# Mutational analysis of a nanobody designed against cysteine desulfurase

The target was cysteine desulfurase from Aerococcus.

Target sequence: MAFKEKEQLKGSQKTYQVHPNCKAYTLRDYGFTSTKVGNYQIEIPIRPEFQASHYLLLKVQIDKSVDKLQMNVTNKTGLKAVNVYQNSDMADLAKRLEEILADLVENQVLAINED

Starting nanobody, numbered sequentially along the chain: EVQLVESGGGLVQPGGSLRLSCAASGRRLEDLSAAWYRQAPGKGRELVAGILYSGETKYADSVKGRFTISRDNAKNTLYLQMNSLRPEDTAVYYCVAGWGYGGGTTLEDLKNYGYWGQGTLVTVSS

In silico complex, binder last:
């Protein structure tokens, strides 16, 4: 599993890192769970309100040192990576994903590396 | 950050019905897995019914066909409709909610990692 200091989702112009103030308690309080090896993970549905049955998953993993991360967007089975920015049919999903990422930033889990 | 407030408990006769509510704030219930647990006097907390963030529902065998879990996303509220109540349903009922997580998300994980309400008492007696 390849954890990185900076992570960029497929098709996104934004790069994210673990927030400088993020600690293990920050992750637990946000709702992350621990893996057997001590890493942290969360799986958040990306679901526009009018299409609740058609959702994607944002997966975020953060290493046990709370320093590096891995992120991807998958289909609802978790098996297939999805580029939510690739076509306009997914614009509502992309908008919801941006809201979720902004919430992670506001809660000091992630930080944006540039505007 | 998730706050949960249960309501709707009370005294009801056997065979009666009751609807419990759990109002949530801080997060969208639509994005969480949520469940009702209950605790009878002298016993541990047991799962009654759950709804995963996928929308999949699960029920304890003892309540199947009598209880229905649902949520109203506009009101950010989880419900438990309880029909055909029996004296053995007497318990404090707790709402619990939390994020799902990959691969092995189960309603038992909510017991350990979820945010809990304060509980509402349901008494079923003649």
């Amino acid at each position: 599993m390849a954890f990185k200091e900076k992570e960029q989702l497929k098709g996104s112009q934004k790069t994210y890192q673990v927030h400088p103030n993020c600690k293990a308690y920050t992750l637990r309080d946000y709702g992350f769970t621990s893996t057997k090896v001590g890493n942290y993970q969360i799986e958040i549905p990306i679901r526009p309100e009018f299409q609740a049955s058609h959702y994607l998953l944002l997966k975020v993993q953060i290493d046990k040192s709370v320093d590096k991360l891995q992120m991807n967007v998958t289909n609802k089975t978790g098996l297939k990576a999805v580029n939510v920015y690739q076509n306009s049919d997914m614009a509502d999903l992309a908008k919801r994903l941006e809201e979720i990422l902004a919430d992670l930033v506001e809660n000091q889990v992630l930080a944006i590396n540039e505007d | 950050e998730v706050q949960l407030v249960e309501s709707g408990g009370g005294l009801v006769q056997p065979g009666g019905s009751l609807r419990l509510s759990c109002a949530a704030s801080g997060r969208r219930l639509e994005d969480l897995s949520a469940a009702w647990y209950r605790q009878a006097p002298g016993k541990g907390r047991e799962l009654v019914a759950g709804i995963l963030y996928s929308g999949e529902t699960k029920y304890a065998d003892s309540v199947k066909g009598r209880f229905t879990i649902s949520r109203d996303n506009a009101k950010n509220t989880l419900y438990l409709q309880m029909n055909s109540l029996r004296p053995e349903d007497t318990a404090v009922y707790y709402c619990v909610a939390g994020w799902g997580y990959g691969g092995g998300t189960t309603l038992e994980d909510l017991k350990n990692y979820g945010y809990w309400g304060q509980g509402t008492l349901v008494t079923v007696s003649s």

All structures and binding changes were computational predictions rather than measurements.

## 1. Ser54Gly

The Ser54Gly mutant was predicted to engage the target less strongly than the starting sequence. Ser54, in CDR2, had only grazed target Arg47 and Tyr55, so its contacts did not explain why the mutant could not be placed reliably. Glycine may have made the loop too flexible.

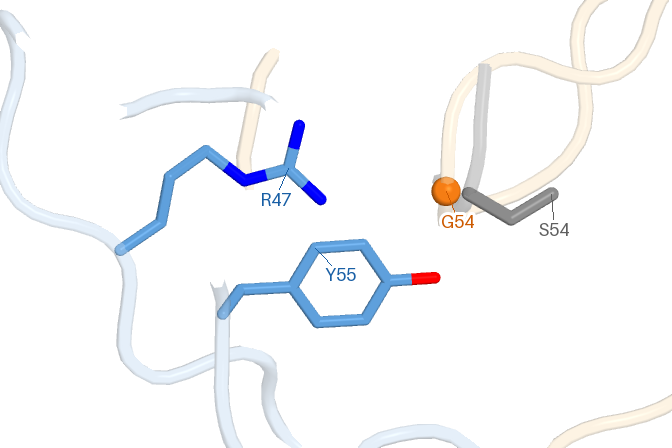
Ser54Gly overlaid on the parent pose near target Arg47 and Tyr55, with the old side chain gray, the new residue orange and target residues blue. Here and below, any dashes link polar atoms that lie close in one sampled model; some don't hold up in repeat predictions, and the text doesn't count them.

## 2. Arg27His

The predicted effect of Arg27His was weaker binding. In CDR1, Arg27 had rested against target Tyr30 and formed a salt bridge with target Asp103. The mutant had no dependable pose, perhaps because histidine, shorter and mostly neutral, could not maintain that pairing.

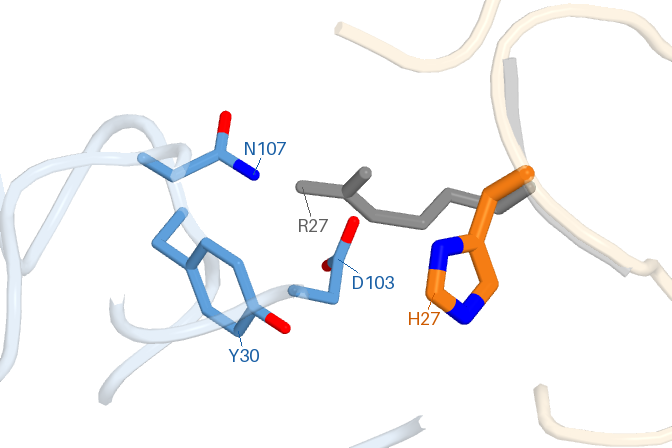
Arg27His overlaid on the parent pose, with target Tyr30, Asp103 and Asn107.

## 3. Glu30Asn

When Glu30Asn was introduced, the computed verdict was impaired binding. Glu30 of CDR1 had lain against target Arg47, whereas the mutant's placement was uncertain. A shorter, neutral side chain probably suited the positively charged arginine less well.

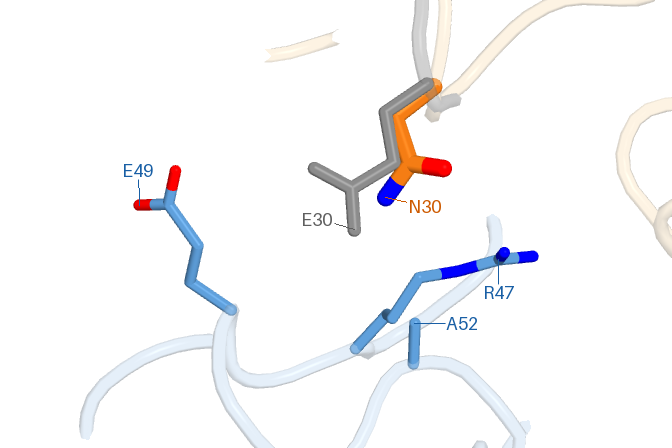
Glu30Asn overlaid on the parent pose, with target Arg47, Glu49 and Ala52.

## 4. Tyr115Phe

The Tyr115Phe mutant was modelled as binding more strongly than the starting sequence and became the parent sequence. This CDR3 residue exchanged a hydrogen bond to the backbone of target Asp29 for packing against Asp29 and Gly31, suggesting that the ring fitted better without its hydroxyl. Elsewhere, binder Arg28 gained a hydrogen bond to the target Arg47 backbone, framework Asn73 met target Phe50, and binder Tyr113 reached target Arg28.

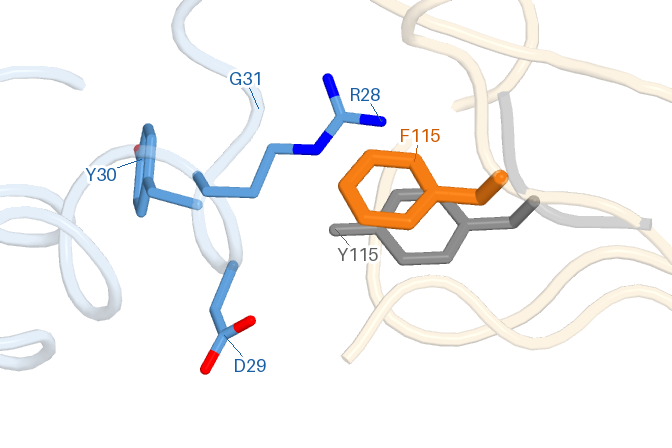
Tyr115Phe with target Arg28, Asp29, Tyr30 and Gly31.

## 5. Asp31Gly+Gly104Met

The expected effect of Asp31Gly+Gly104Met was much weaker binding, and no reliable complex emerged. Asp31 in CDR1 had contacted target Pro45 and formed salt bridges with target Arg47 and Arg96, while Gly104 in CDR3 had brushed target Glu43. Lost charge, added bulk or both could have been responsible.

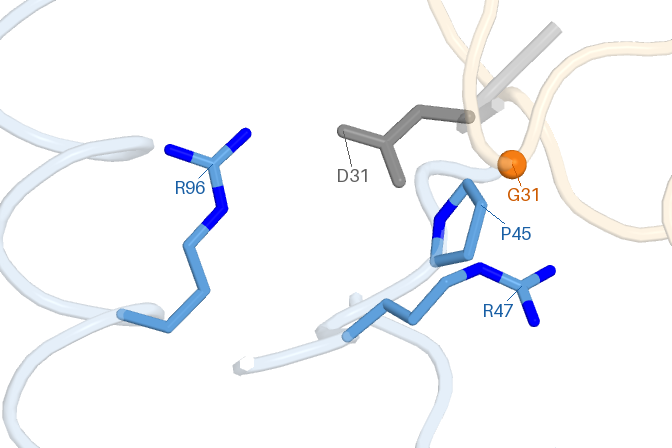
Asp31Gly overlaid on the parent pose, with target Pro45, Arg47 and Arg96.

## 6. Glu30Ser+Tyr101Leu

With Glu30Ser+Tyr101Leu, predicted binding was impaired. Binder Glu30 had packed against target Arg47 and Phe50, whereas serine offered only a backbone hydrogen bond to Arg47. In CDR3, leucine lost the contact of Tyr101 with target Thr33 and merely skimmed target Glu43. Binder Tyr113 also left target Arg28. Reduced packing in either loop may have contributed.

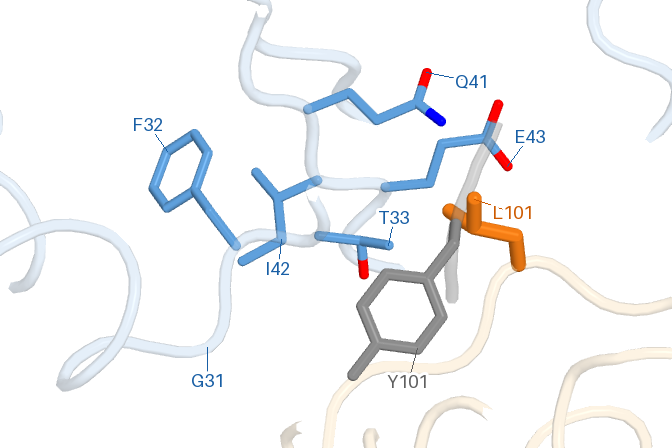
Tyr101Leu with target Gly31 to Thr33 and Gln41 to Glu43.

## 7. Arg28Pro+Tyr113Phe

The Arg28Pro+Tyr113Phe mutant was predicted to bind far less strongly than the parent sequence, and its position was unresolved. Arg28 of CDR1 had hydrogen-bonded to the target Arg47 backbone, despite lying near the like-charged target Arg96. Tyr113 of CDR3 had leaned on target Arg28 and Thr33. Proline may have distorted CDR1, although its effect could not be separated from that of the lost hydroxyl.

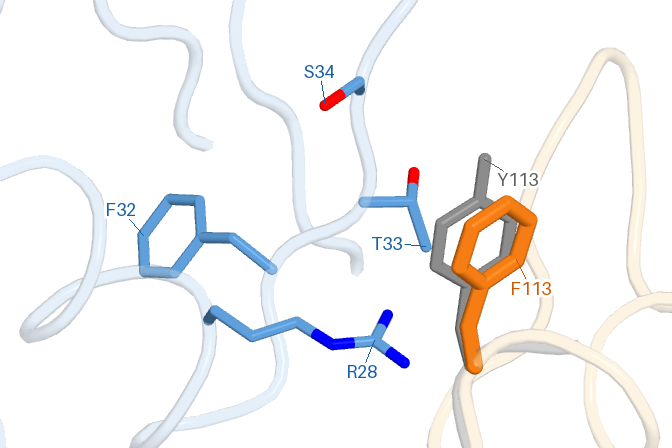
Tyr113Phe overlaid on the parent pose, with target Arg28, Phe32, Thr33 and Ser34.

## 8. Trp99Tyr

The predicted effect of Trp99Tyr was much stronger binding, and this mutant became the parent sequence. The smaller CDR3 ring stayed against target Gly31, Ile42 and Ile44, but gave up contact with Pro45 and a hydrogen bond to the Tyr30 backbone. Binder Tyr101 moved from target Thr33 to Lys59 and Gln61, hydrogen-bonding to the latter, while binder Tyr113 lost target Arg28. Since position 99 itself gained no contact, the benefit may have come from the loop settling differently.

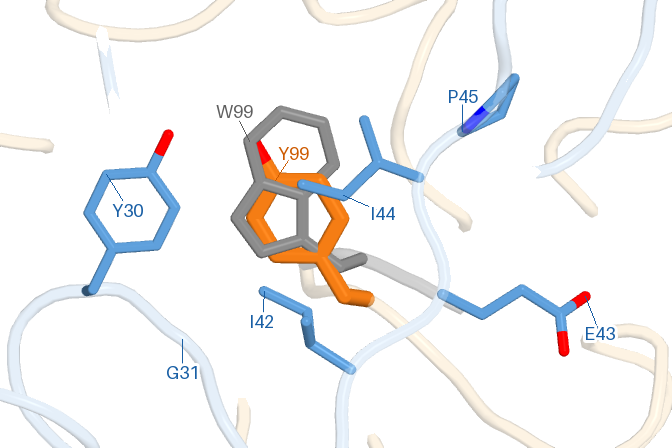
Trp99Tyr with target Tyr30, Gly31 and Ile42 to Pro45.

## 9. Tyr53Thr+Tyr99Ser

When Tyr53Thr+Tyr99Ser was introduced, computed binding was severely impaired, with no credible pose. Tyr53 of CDR2 had packed against target Pro45, Tyr55 and Leu57 and hydrogen-bonded to Glu43 and, through its backbone, to Arg47. Binder Tyr99 had covered target Gly31, Ile42 and Ile44. Small polar side chains were probably poor substitutes on these largely hydrophobic surfaces.

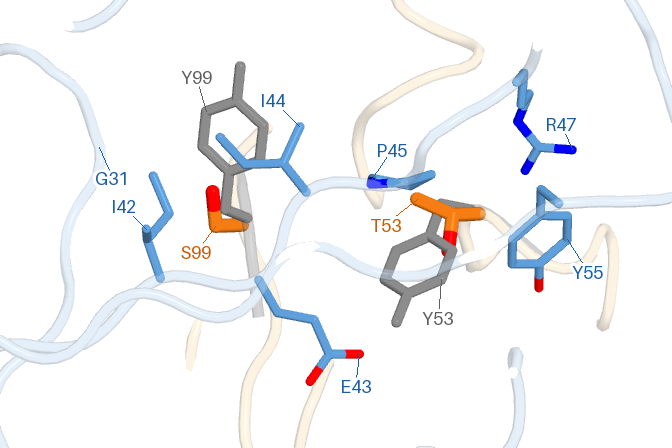
Tyr53Thr+Tyr99Ser overlaid on the parent pose, with target Gly31, Ile42 to Pro45, Arg47 and Tyr55.

## 10. Arg28Trp+Glu30Leu

The Arg28Trp+Glu30Leu mutant was modelled as engaging the target less strongly than the parent sequence. Binder residue 28 switched from target Arg96 to Phe50. Leu30 touched target Arg47 and Gln51 and made a backbone hydrogen bond to Arg47, but lacked the glutamate's Arg47 salt bridge, Phe50 contact and hydrogen bond to the Gln51 backbone. Binder Gly104 also lost its hydrogen bond to target Glu43. These losses may have outweighed any relief of repulsion between the arginines.

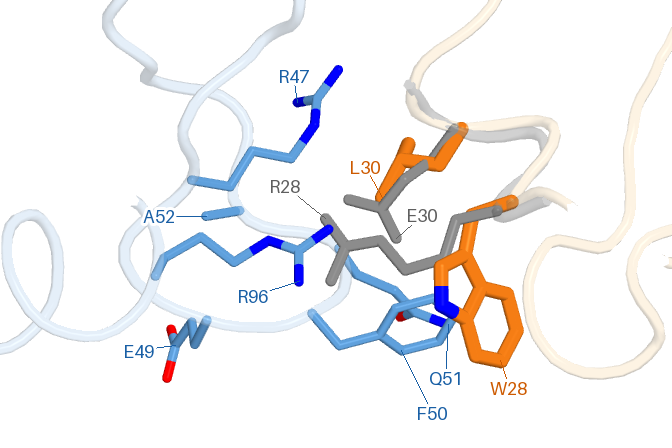
Arg28Trp+Glu30Leu with target Arg47, Glu49 to Ala52 and Arg96.

## 11. Arg27Trp+Ser54Trp

The expected effect of Arg27Trp+Ser54Trp was a sharp weakening of binding. Binder Arg27 had rested on target Tyr30 and hydrogen-bonded to its backbone, while Ser54 had lightly touched target Arg47 and Tyr55. The mutant could not be positioned with confidence, possibly because tryptophan was too bulky at one or both sites.

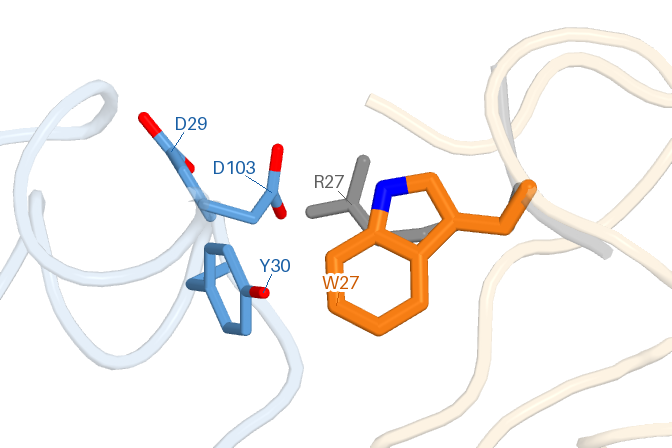
Arg27Trp overlaid on the parent pose, with target Asp29, Tyr30 and Asp103.

## 12. Tyr99Ile+Tyr113Ile

For Tyr99Ile+Tyr113Ile, the computed verdict was greatly impaired binding, without a well-defined complex. Binder Tyr99 had lain on target Gly31, Ile42 and Ile44, and Tyr113 on target Thr33 and Ser34. At one position or both, a branched hydrophobic side chain apparently could not replace tyrosine.

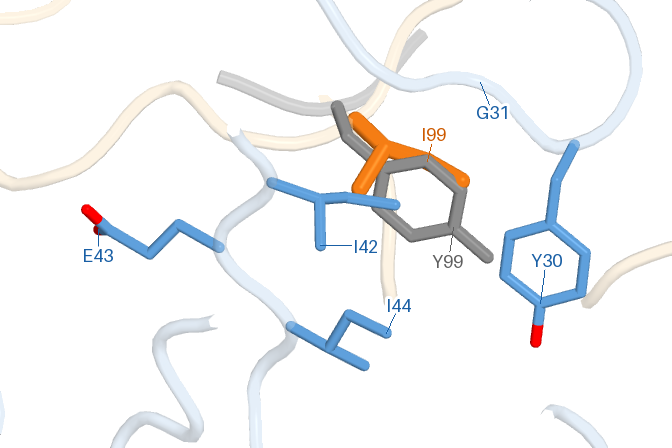
Tyr99Ile overlaid on the parent pose, with target Tyr30, Gly31 and Ile42 to Ile44.

## 13. Gly104Tyr

The Gly104Tyr mutant was predicted to bind much less strongly than the parent sequence and lacked a trustworthy pose. The backbone of binder Gly104 had hydrogen-bonded to target Glu43. A large side chain may have obstructed this approach or altered the turn, consistent with the earlier mutant containing Gly104Met.

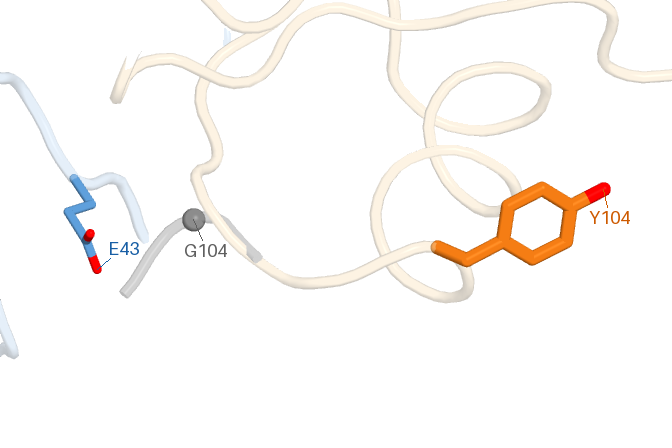
Gly104Tyr overlaid on the parent pose, with target Glu43.

## 14. Tyr99Thr

The predicted effect of Tyr99Thr was far weaker binding, with the nanobody's placement in doubt. Threonine was probably too small to span target Gly31, Ile42 and Ile44 as tyrosine had. Unlike the mutants containing serine or isoleucine here, this one isolated the cost of losing Tyr99.

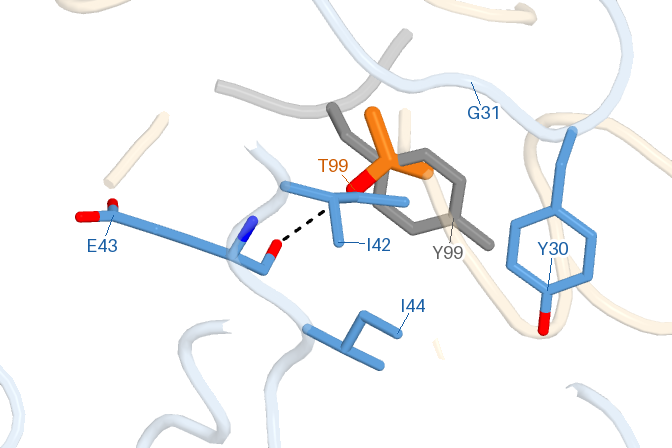
Tyr99Thr with target Tyr30, Gly31 and Ile42 to Ile44.

## 15. Gly102Asn+Gly103Ala

When Gly102Asn+Gly103Ala was introduced, predicted binding improved, and both mutations were kept. Each CDR3 glycine had made a backbone hydrogen bond to target Glu43. Ala103 retained that bond and added packing against target Thr77, whereas Asn102 scarcely reached Glu43. Binder Gly100 lost its backbone pairing with Glu43, and Tyr101 lost its contact with target Lys59 and hydrogen bond to Gln61. The new methyl contact may have helped, but neither mutation was tested alone, and the contacts did not fully explain the gain.

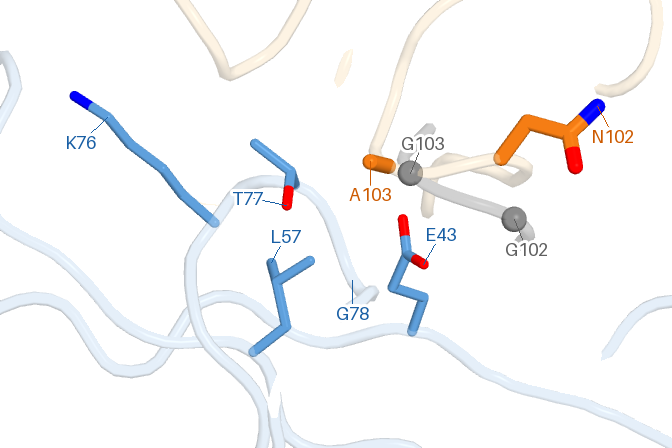
Gly102Asn+Gly103Ala with target Glu43, Leu57 and Lys76 to Gly78.

## Final design and target preferences

The best design carried Trp99Tyr+Gly102Asn+Gly103Ala+Tyr115Phe. Its interface was modelled with confidence, and its predicted binding far exceeded that of the starting sequence.

Final sequence: EVQLVESGGGLVQPGGSLRLSCAASGRRLEDLSAAWYRQAPGKGRELVAGILYSGETKYADSVKGRFTISRDNAKNTLYLQMNSLRPEDTAVYYCVAGYGYNAGTTLEDLKNYGFWGQGTLVTVSS

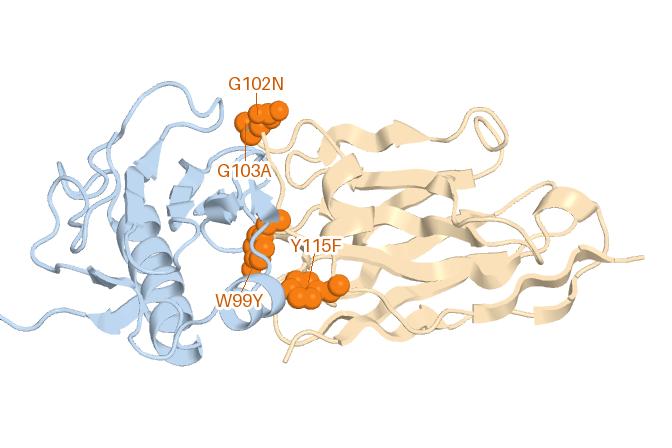
The final complex, with the target pale blue, the binder pale orange and side chains differing from the start as orange spheres.

The predictions favored aromatic binder residues around the target strand from Gln41 to Pro45. Position 99 did best with tyrosine, which surpassed tryptophan, while every mutant lacking a ring there fared badly. Phenylalanine was preferred to tyrosine at 115, against target Asp29 to Gly31. Binder Tyr53, Tyr101 and Tyr113 also carried contacts, although they were changed only in double mutants.

In CDR1, the predictions favored Arg27 against target Tyr30, and acidic Glu30 and Asp31 facing the basic patch of target Arg47 and Arg96, with Asp31 supported less directly. Near target Glu43, they favored Asn102 and Ala103 together, followed by glycine at 104. They argued against bulk at 104, glycine at 54, neutralizing the CDR1 acids, and replacing the interface rings with small or aliphatic side chains.